# Mutating a minibinder against a DUF952 protein

The binder covers a surface of loops and adjoining helical residues, with both nonpolar and charged side chains, on a DUF952 domain-containing protein from *Pseudoalteromonas phenolica*.

Target sequence: MKSAIYLILPRTQVADVLAQPFYITPSIESEGFIHACSELQIDYVVARFYEDKGPLALLKVDPDLITAEVKYEGATNNPELGLFPHIYGPLNTSAVVEVSELKYQ

Starting minibinder, 68 residues: QSPIARRIIRRIRRLIRRIGRKSPIIRRHLERMLRRMQNRPAGRDPRTQRRLQRLLDDLQRYADQQGV

Folding the sequences together gives this model.
Amino acid sequence: MKSAIYLILPRTQVADVLAQPFYITPSIESEGFIHACSELQIDYVVARFYEDKGPLALLKVDPDLITAEVKYEGATNNPELGLFPHIYGPLNTSAVVEVSELKYQ
Amino acid sequence: QSPIARRIIRRIRRLIRRIGRKSPIIRRHLERMLRRMQNRPAGRDPRTQRRLQRLLDDLQRYADQQGV
């Protein structure tokens, strides 16, 4: 399996999201893709974008099961984080292989 | 595109149109995704056919859930 791709969302949304066969985000409209992250990028994304957003969940996604195109692009000024996975289209929720809690909030 | 892939794509488009009657926002994004899949140079690649089949299966499940 290629390195897993992760999505972060409030725990309260997980059941509704997974009940639908496709997950979309506002960024599909504004930017053309869903923002995701690699394992090493999780702490950075939580700290930057999810501060004070309540209890979070982590969706582990198998990139071999994703039907949309995935591109690794965008970067921070920290080269150790690398490029971020961007999902160019609705995410098929059948590609989610694990759901876990983020314990840091 | 292989003959198998073309048949799968026609079925995908039919399902997207049916879904779009109730969910035009999701329809737009599904159509965009399909165009990106079709524009890949590996239309005869077995991985592309498996991805198309998965999309078809997911769309059928979505249509069933929506009653369309």

All structures and binding outcomes here are computational estimates, and none has been measured. Each variant is made from, and compared with, the best design so far, called the baseline. Residues belong to the binder unless labelled as the target's.

## M33W/R61F

Problem: What do two new aromatics, M33W/R61F, do?

Solution: The variant ranks far worse. M33 in helix 2 lies against target T67, A68 and P90, while R61 in helix 3 only grazes the surface. No reliable binding mode is found afterward. Tryptophan may be too bulky, but either mutation could be responsible.

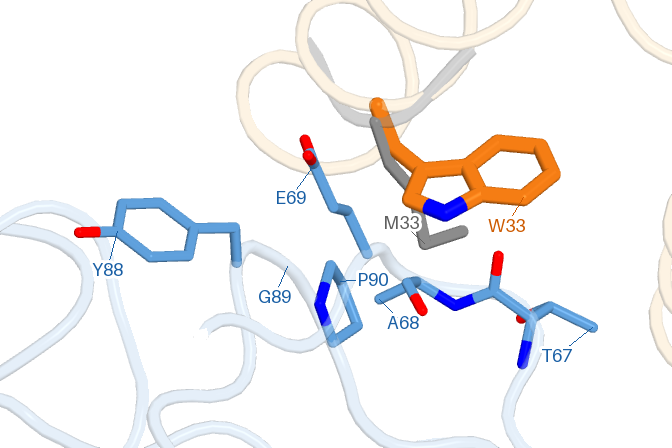
M33W overlaid on the baseline pose near target T67, A68 and P90, with the old side chain gray, the new orange and target residues blue. Throughout, dashed lines are the polar contacts of just the one model drawn; a bond that most other predictions lack is treated as absent in the text.

## M37H/R40H

Problem: How does M37H/R40H fare?

Solution: It ranks worse. H37 in helix 2 makes fuller contact with target T67 than methionine does, but loop residue 40 loses target E69 and the binder shifts. Mostly neutral histidine probably suits that acidic neighbour less than arginine.

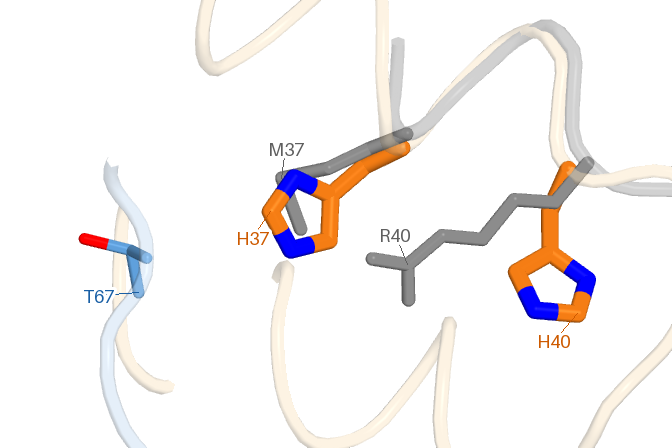
M37H/R40H near target T67, with the old binder overlaid on the new pose.

## I26W/L59F

Problem: What follows from I26W/L59F?

Solution: A much weaker binder is expected. In the baseline, I26 in helix 2 touches target I24 and P90, and L59 in helix 3 meets target F22. The variant cannot be placed with confidence, perhaps because one or both rings overfill this nonpolar patch.

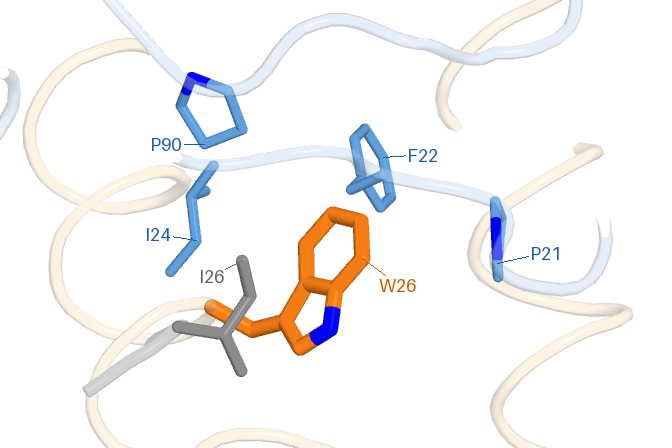
I26W overlaid on the baseline pose near target F22, I24 and P90.

## R32F/Y62R

Problem: How does R32F/Y62R compare?

Solution: The predicted effect is strongly negative. R32 in helix 2 only brushes target I28, whereas Y62 in helix 3 rests on target P21. Aromatic rings pack well against proline, so losing tyrosine may explain why no convincing complex forms, though it is not changed alone.

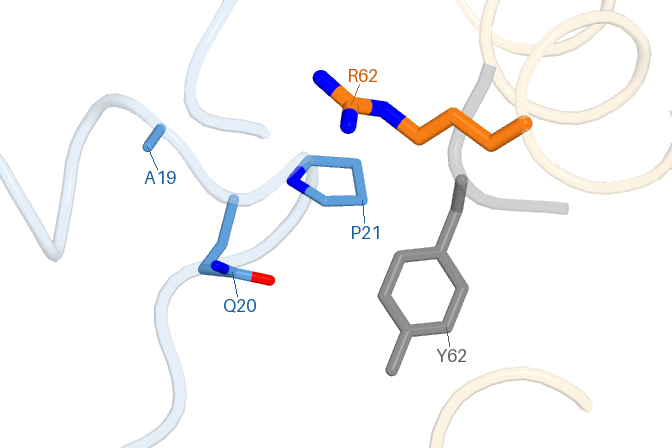
Y62R beside target A19, Q20 and P21.

## I25W/D58E

Problem: What comes of I25W/D58E?

Solution: It ranks far worse, with no dependable pose. I25 in helix 2 hardly reaches target E29, while D58 in helix 3 contacts target F22 and hydrogen-bonds to target S94. Glutamate keeps the charge, so its extra length or the tryptophan's bulk may be responsible.

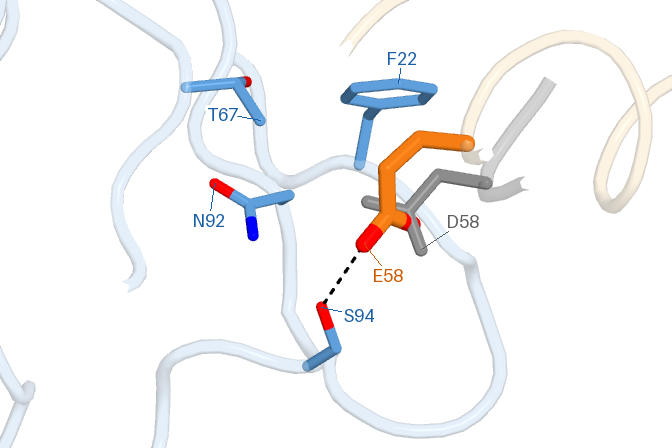
D58E near target F22 and S94.

## R54S/R61H

Problem: What happens with R54S/R61H in helix 3?

Solution: The variant is expected to be a weaker binder. Serine seems too short to keep R54's contact with target L65. H61 settles against target P21, but the binder shifts and L30 loses target F22.

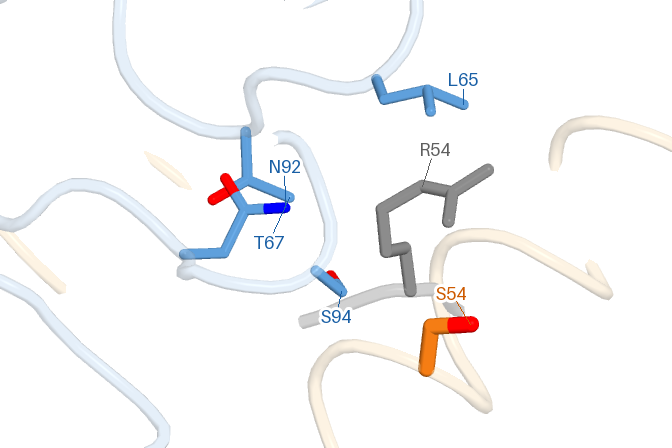
R54S near target L65 and T67.

## S23M/M33E

Problem: Where does S23M/M33E rank?

Solution: It ranks worse. Loop position 23 has no lasting contact either way. E33 keeps target T67 and A68 and hydrogen-bonds to the former, but both it and L30 lose target P90. The new bond may not repay the lost nonpolar packing.

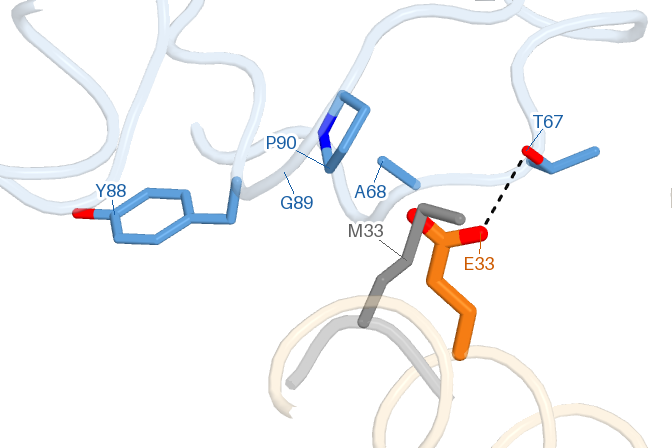
M33E beside target T67, A68 and P90.

## M33Y

Problem: What does M33Y do alone?

Solution: The predicted effect is neutral. Tyrosine keeps target T67 but gives up target A68 and P90. The binder shifts, bringing I26 onto target F22 and H29 onto target T67, which may compensate.

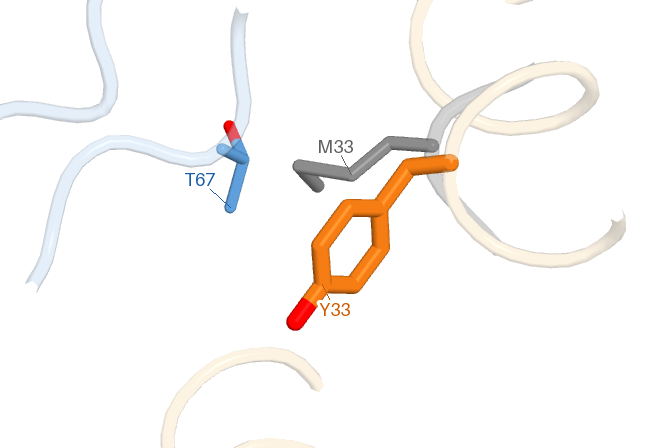
M33Y near target T67, with the old binder overlaid on the new pose.

## D58Y

Problem: How does D58Y affect the design?

Solution: It ranks far worse. Aspartate's contacts with target F22 and S94 give way to an uncertain placement of the whole binder. This single mutation suggests that position 58 has little room for a large ring.

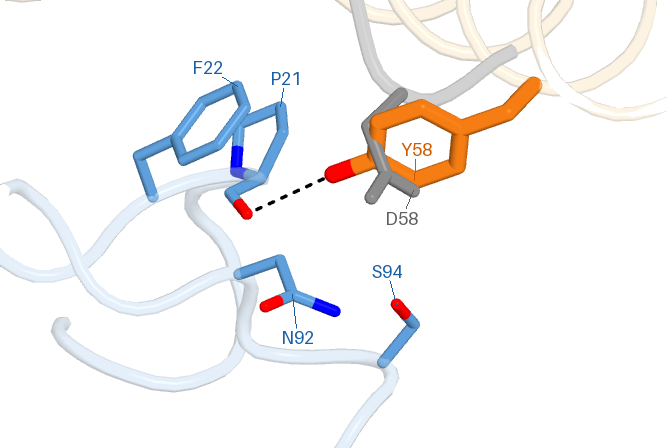
D58Y near target F22, N92 and S94.

## H29K/L59W

Problem: What is expected of H29K/L59W?

Solution: A far weaker binder is predicted. H29 in helix 2 touches target I28 and P90 and hydrogen-bonds to target E29, while L59 meets target F22. The variant finds no reliable pose. Flexible lysine may replace the compact ring poorly, or tryptophan may crowd the interface.

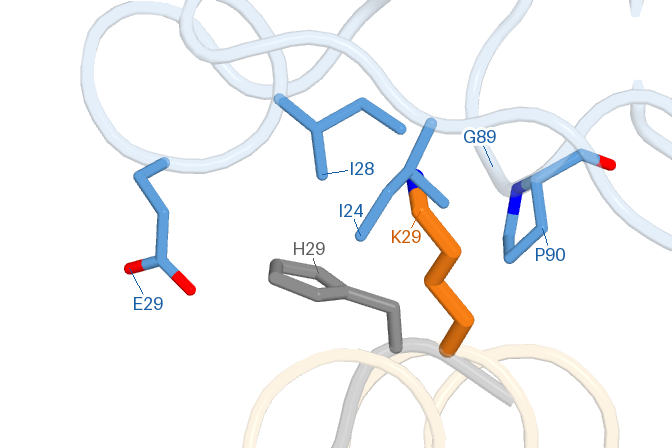
H29K overlaid on the baseline pose near target I28, E29 and P90.

## I26L

Problem: What does the isomer swap I26L do?

Solution: It ranks better and becomes the baseline. Leucine keeps target P90 and trades target I24 for target F22. Moving the side chain's branch outward probably gives a better fit against the aromatic ring without adding bulk.

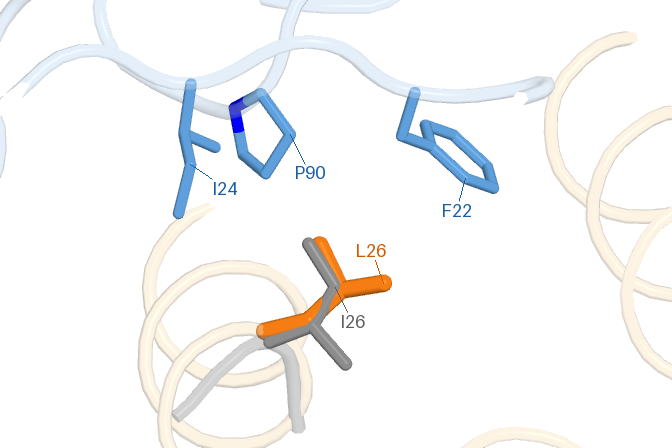
I26L among target F22, I24 and P90.

## R27A/R36E

Problem: How does R27A/R36E in helix 2 fare?

Solution: The predicted effect is positive, and both mutations carry forward. Position 27 has no stable contact before or after. R36 forms a salt bridge with target E69 and touches target Y88, but sits near positive target K71. E36 instead lies against the like-charged target E69, so its contacts do not readily explain the gain. Elsewhere, D58 loses its hydrogen bond to target S94, while new ones from R51 and Q65 to the backbone of target T67 and A19 may help.

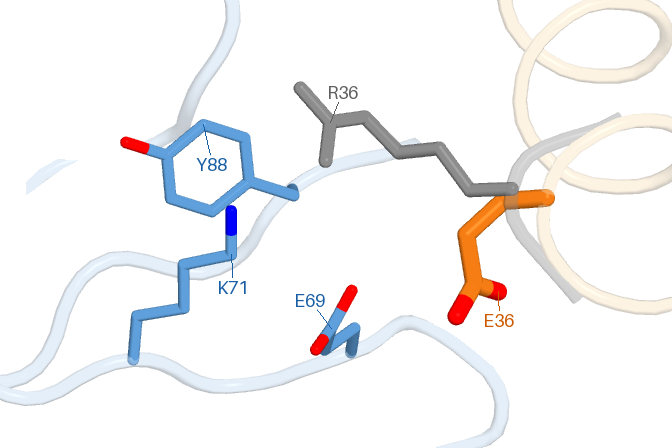
R36E near target E69, K71 and Y88.

## L30P/Q66K

Problem: What results from L30P/Q66K?

Solution: The variant ranks far worse. L30 covers target F22 and P90, and proline keeps neither contact. Position 66 only skims target Q20 in both designs. Proline, which can also distort helix 2, is the likelier cause.

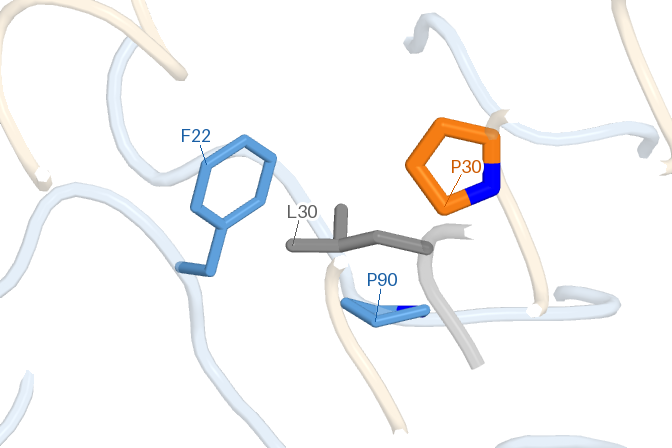
L30P beside target F22 and P90.

## R40K/L59M

Problem: What difference does R40K/L59M make?

Solution: It is expected to be a stronger binder and becomes the baseline. K40 retains the salt bridge that R40 now makes with target E69, and M59 stays on target F22. M33 gains target P90, and L55 gains target T67. Flexible methionine may let the helices settle, though neither mutation is tested alone.

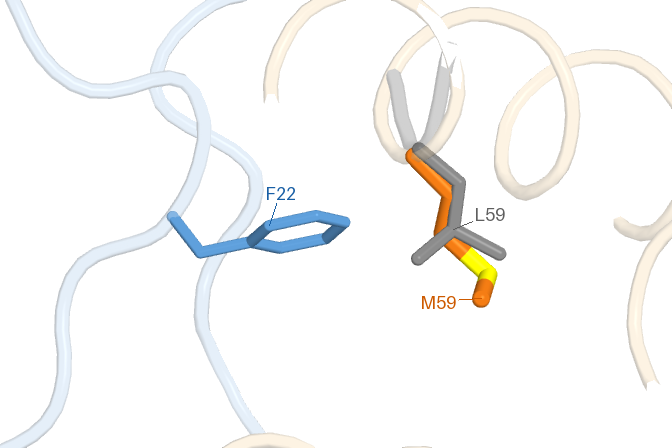
L59M beside target F22.

## H29F/M33E

Problem: How does H29F/M33E compare?

Solution: It ranks about the same and is not kept. F29 preserves histidine's packing but cannot hydrogen-bond to target E29. E33 loses target P90 and gains hydrogen bonds to target T67 and the backbone of target A68. K40's salt bridge disappears while R32 bonds to the target backbone, so gains and losses may cancel.

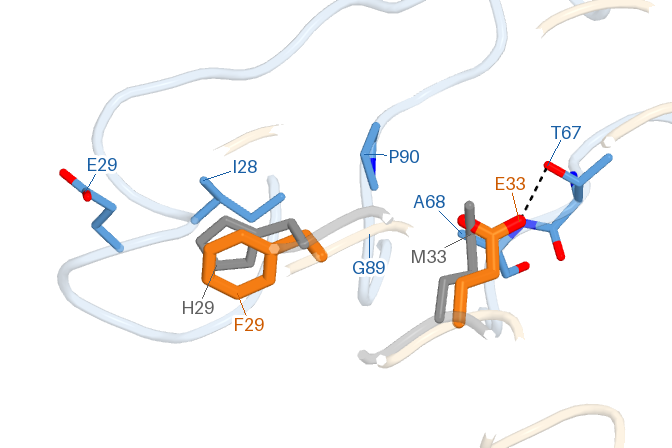
H29F/M33E near target I28, E29, T67, A68 and P90.

## H29N

Problem: What does H29N change?

Solution: The predicted effect is neutral, and the baseline stays. Asparagine keeps the packing against target I28 and P90 and the hydrogen bond to target E29, suggesting that a compact polar side chain can stand in for the ring.

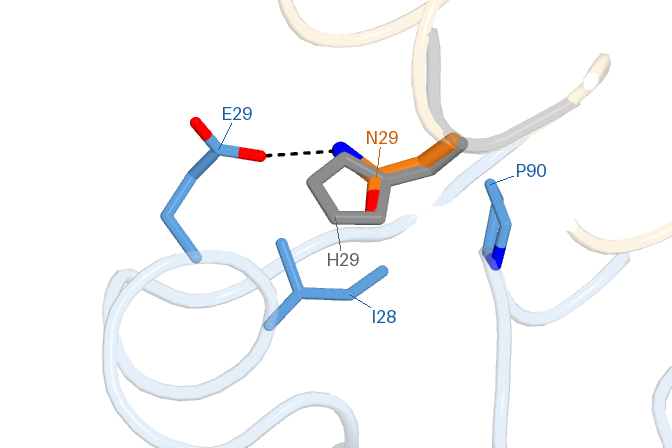
H29N beside target I28, E29 and P90.

## E36V/Y62I

Problem: What follows from E36V/Y62I?

Solution: A much weaker binder is expected. V36 leaves target E69, and the binder adopts a different pose. I62 touches target P90 and N92 as well as tyrosine's partners, target P21 and F22. These extra contacts probably reflect displacement more than improved fit.

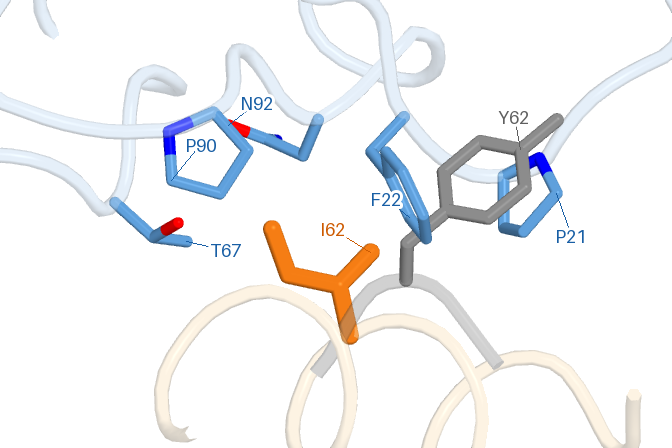
Y62I near target P21, F22, P90 and N92, with the old binder overlaid on the new pose.

## H29R/E36A

Problem: Where does H29R/E36A rank?

Solution: It ranks far worse. R29 keeps target I28 and P90 and forms a salt bridge with target E29, while A36 loses target E69. M37 also loses target T67, and R54 its hydrogen bond to the backbone of target L65. The contacts do not clearly account for so large a drop.

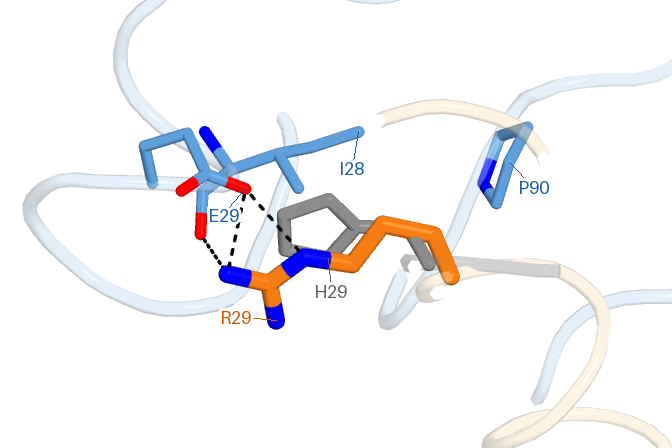
H29R beside target I28, E29 and P90.

## The final design

The best design is I26L/R27A/R36E/R40K/L59M. It ranks far better than the start, and its interface is predicted with confidence.

Final sequence: QSPIARRIIRRIRRLIRRIGRKSPILARHLERMLREMQNKPAGRDPRTQRRLQRLLDDMQRYADQQGV

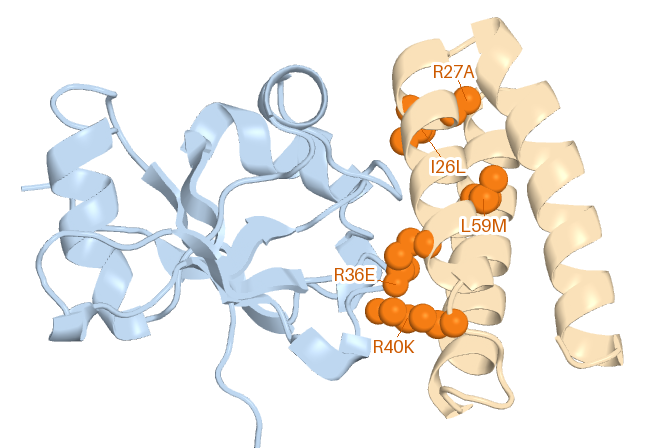
The final complex, with the target pale blue, the binder pale orange and side chains that differ from the start as orange spheres.

## What this target wants

The predictions favor medium-sized nonpolar side chains around target F22 and P90. L26 and L30 touch both, while L55 and M59 add packing on target F22. Only I26L is shown to help by itself. M33 spans target T67, A68 and P90, though tyrosine is tolerated there. Short D58 against target F22 and aromatic Y62 over target P21 appear worth keeping.

On the polar side, the predictions favor histidine or asparagine at 29 facing target E29, a positive residue at 40 for target E69, and long R54 reaching target L65. Glutamate at 36 is in the best design despite its acidic neighbour, and both variants replacing it rank far worse, though each has a second mutation.

The predictions disfavor tyrosine at 58 and, on the evidence of paired mutations, proline at 30, tryptophan at 26 or 33, and aromatics at 59. An added salt bridge or hydrogen bond is not enough to ensure a better rank.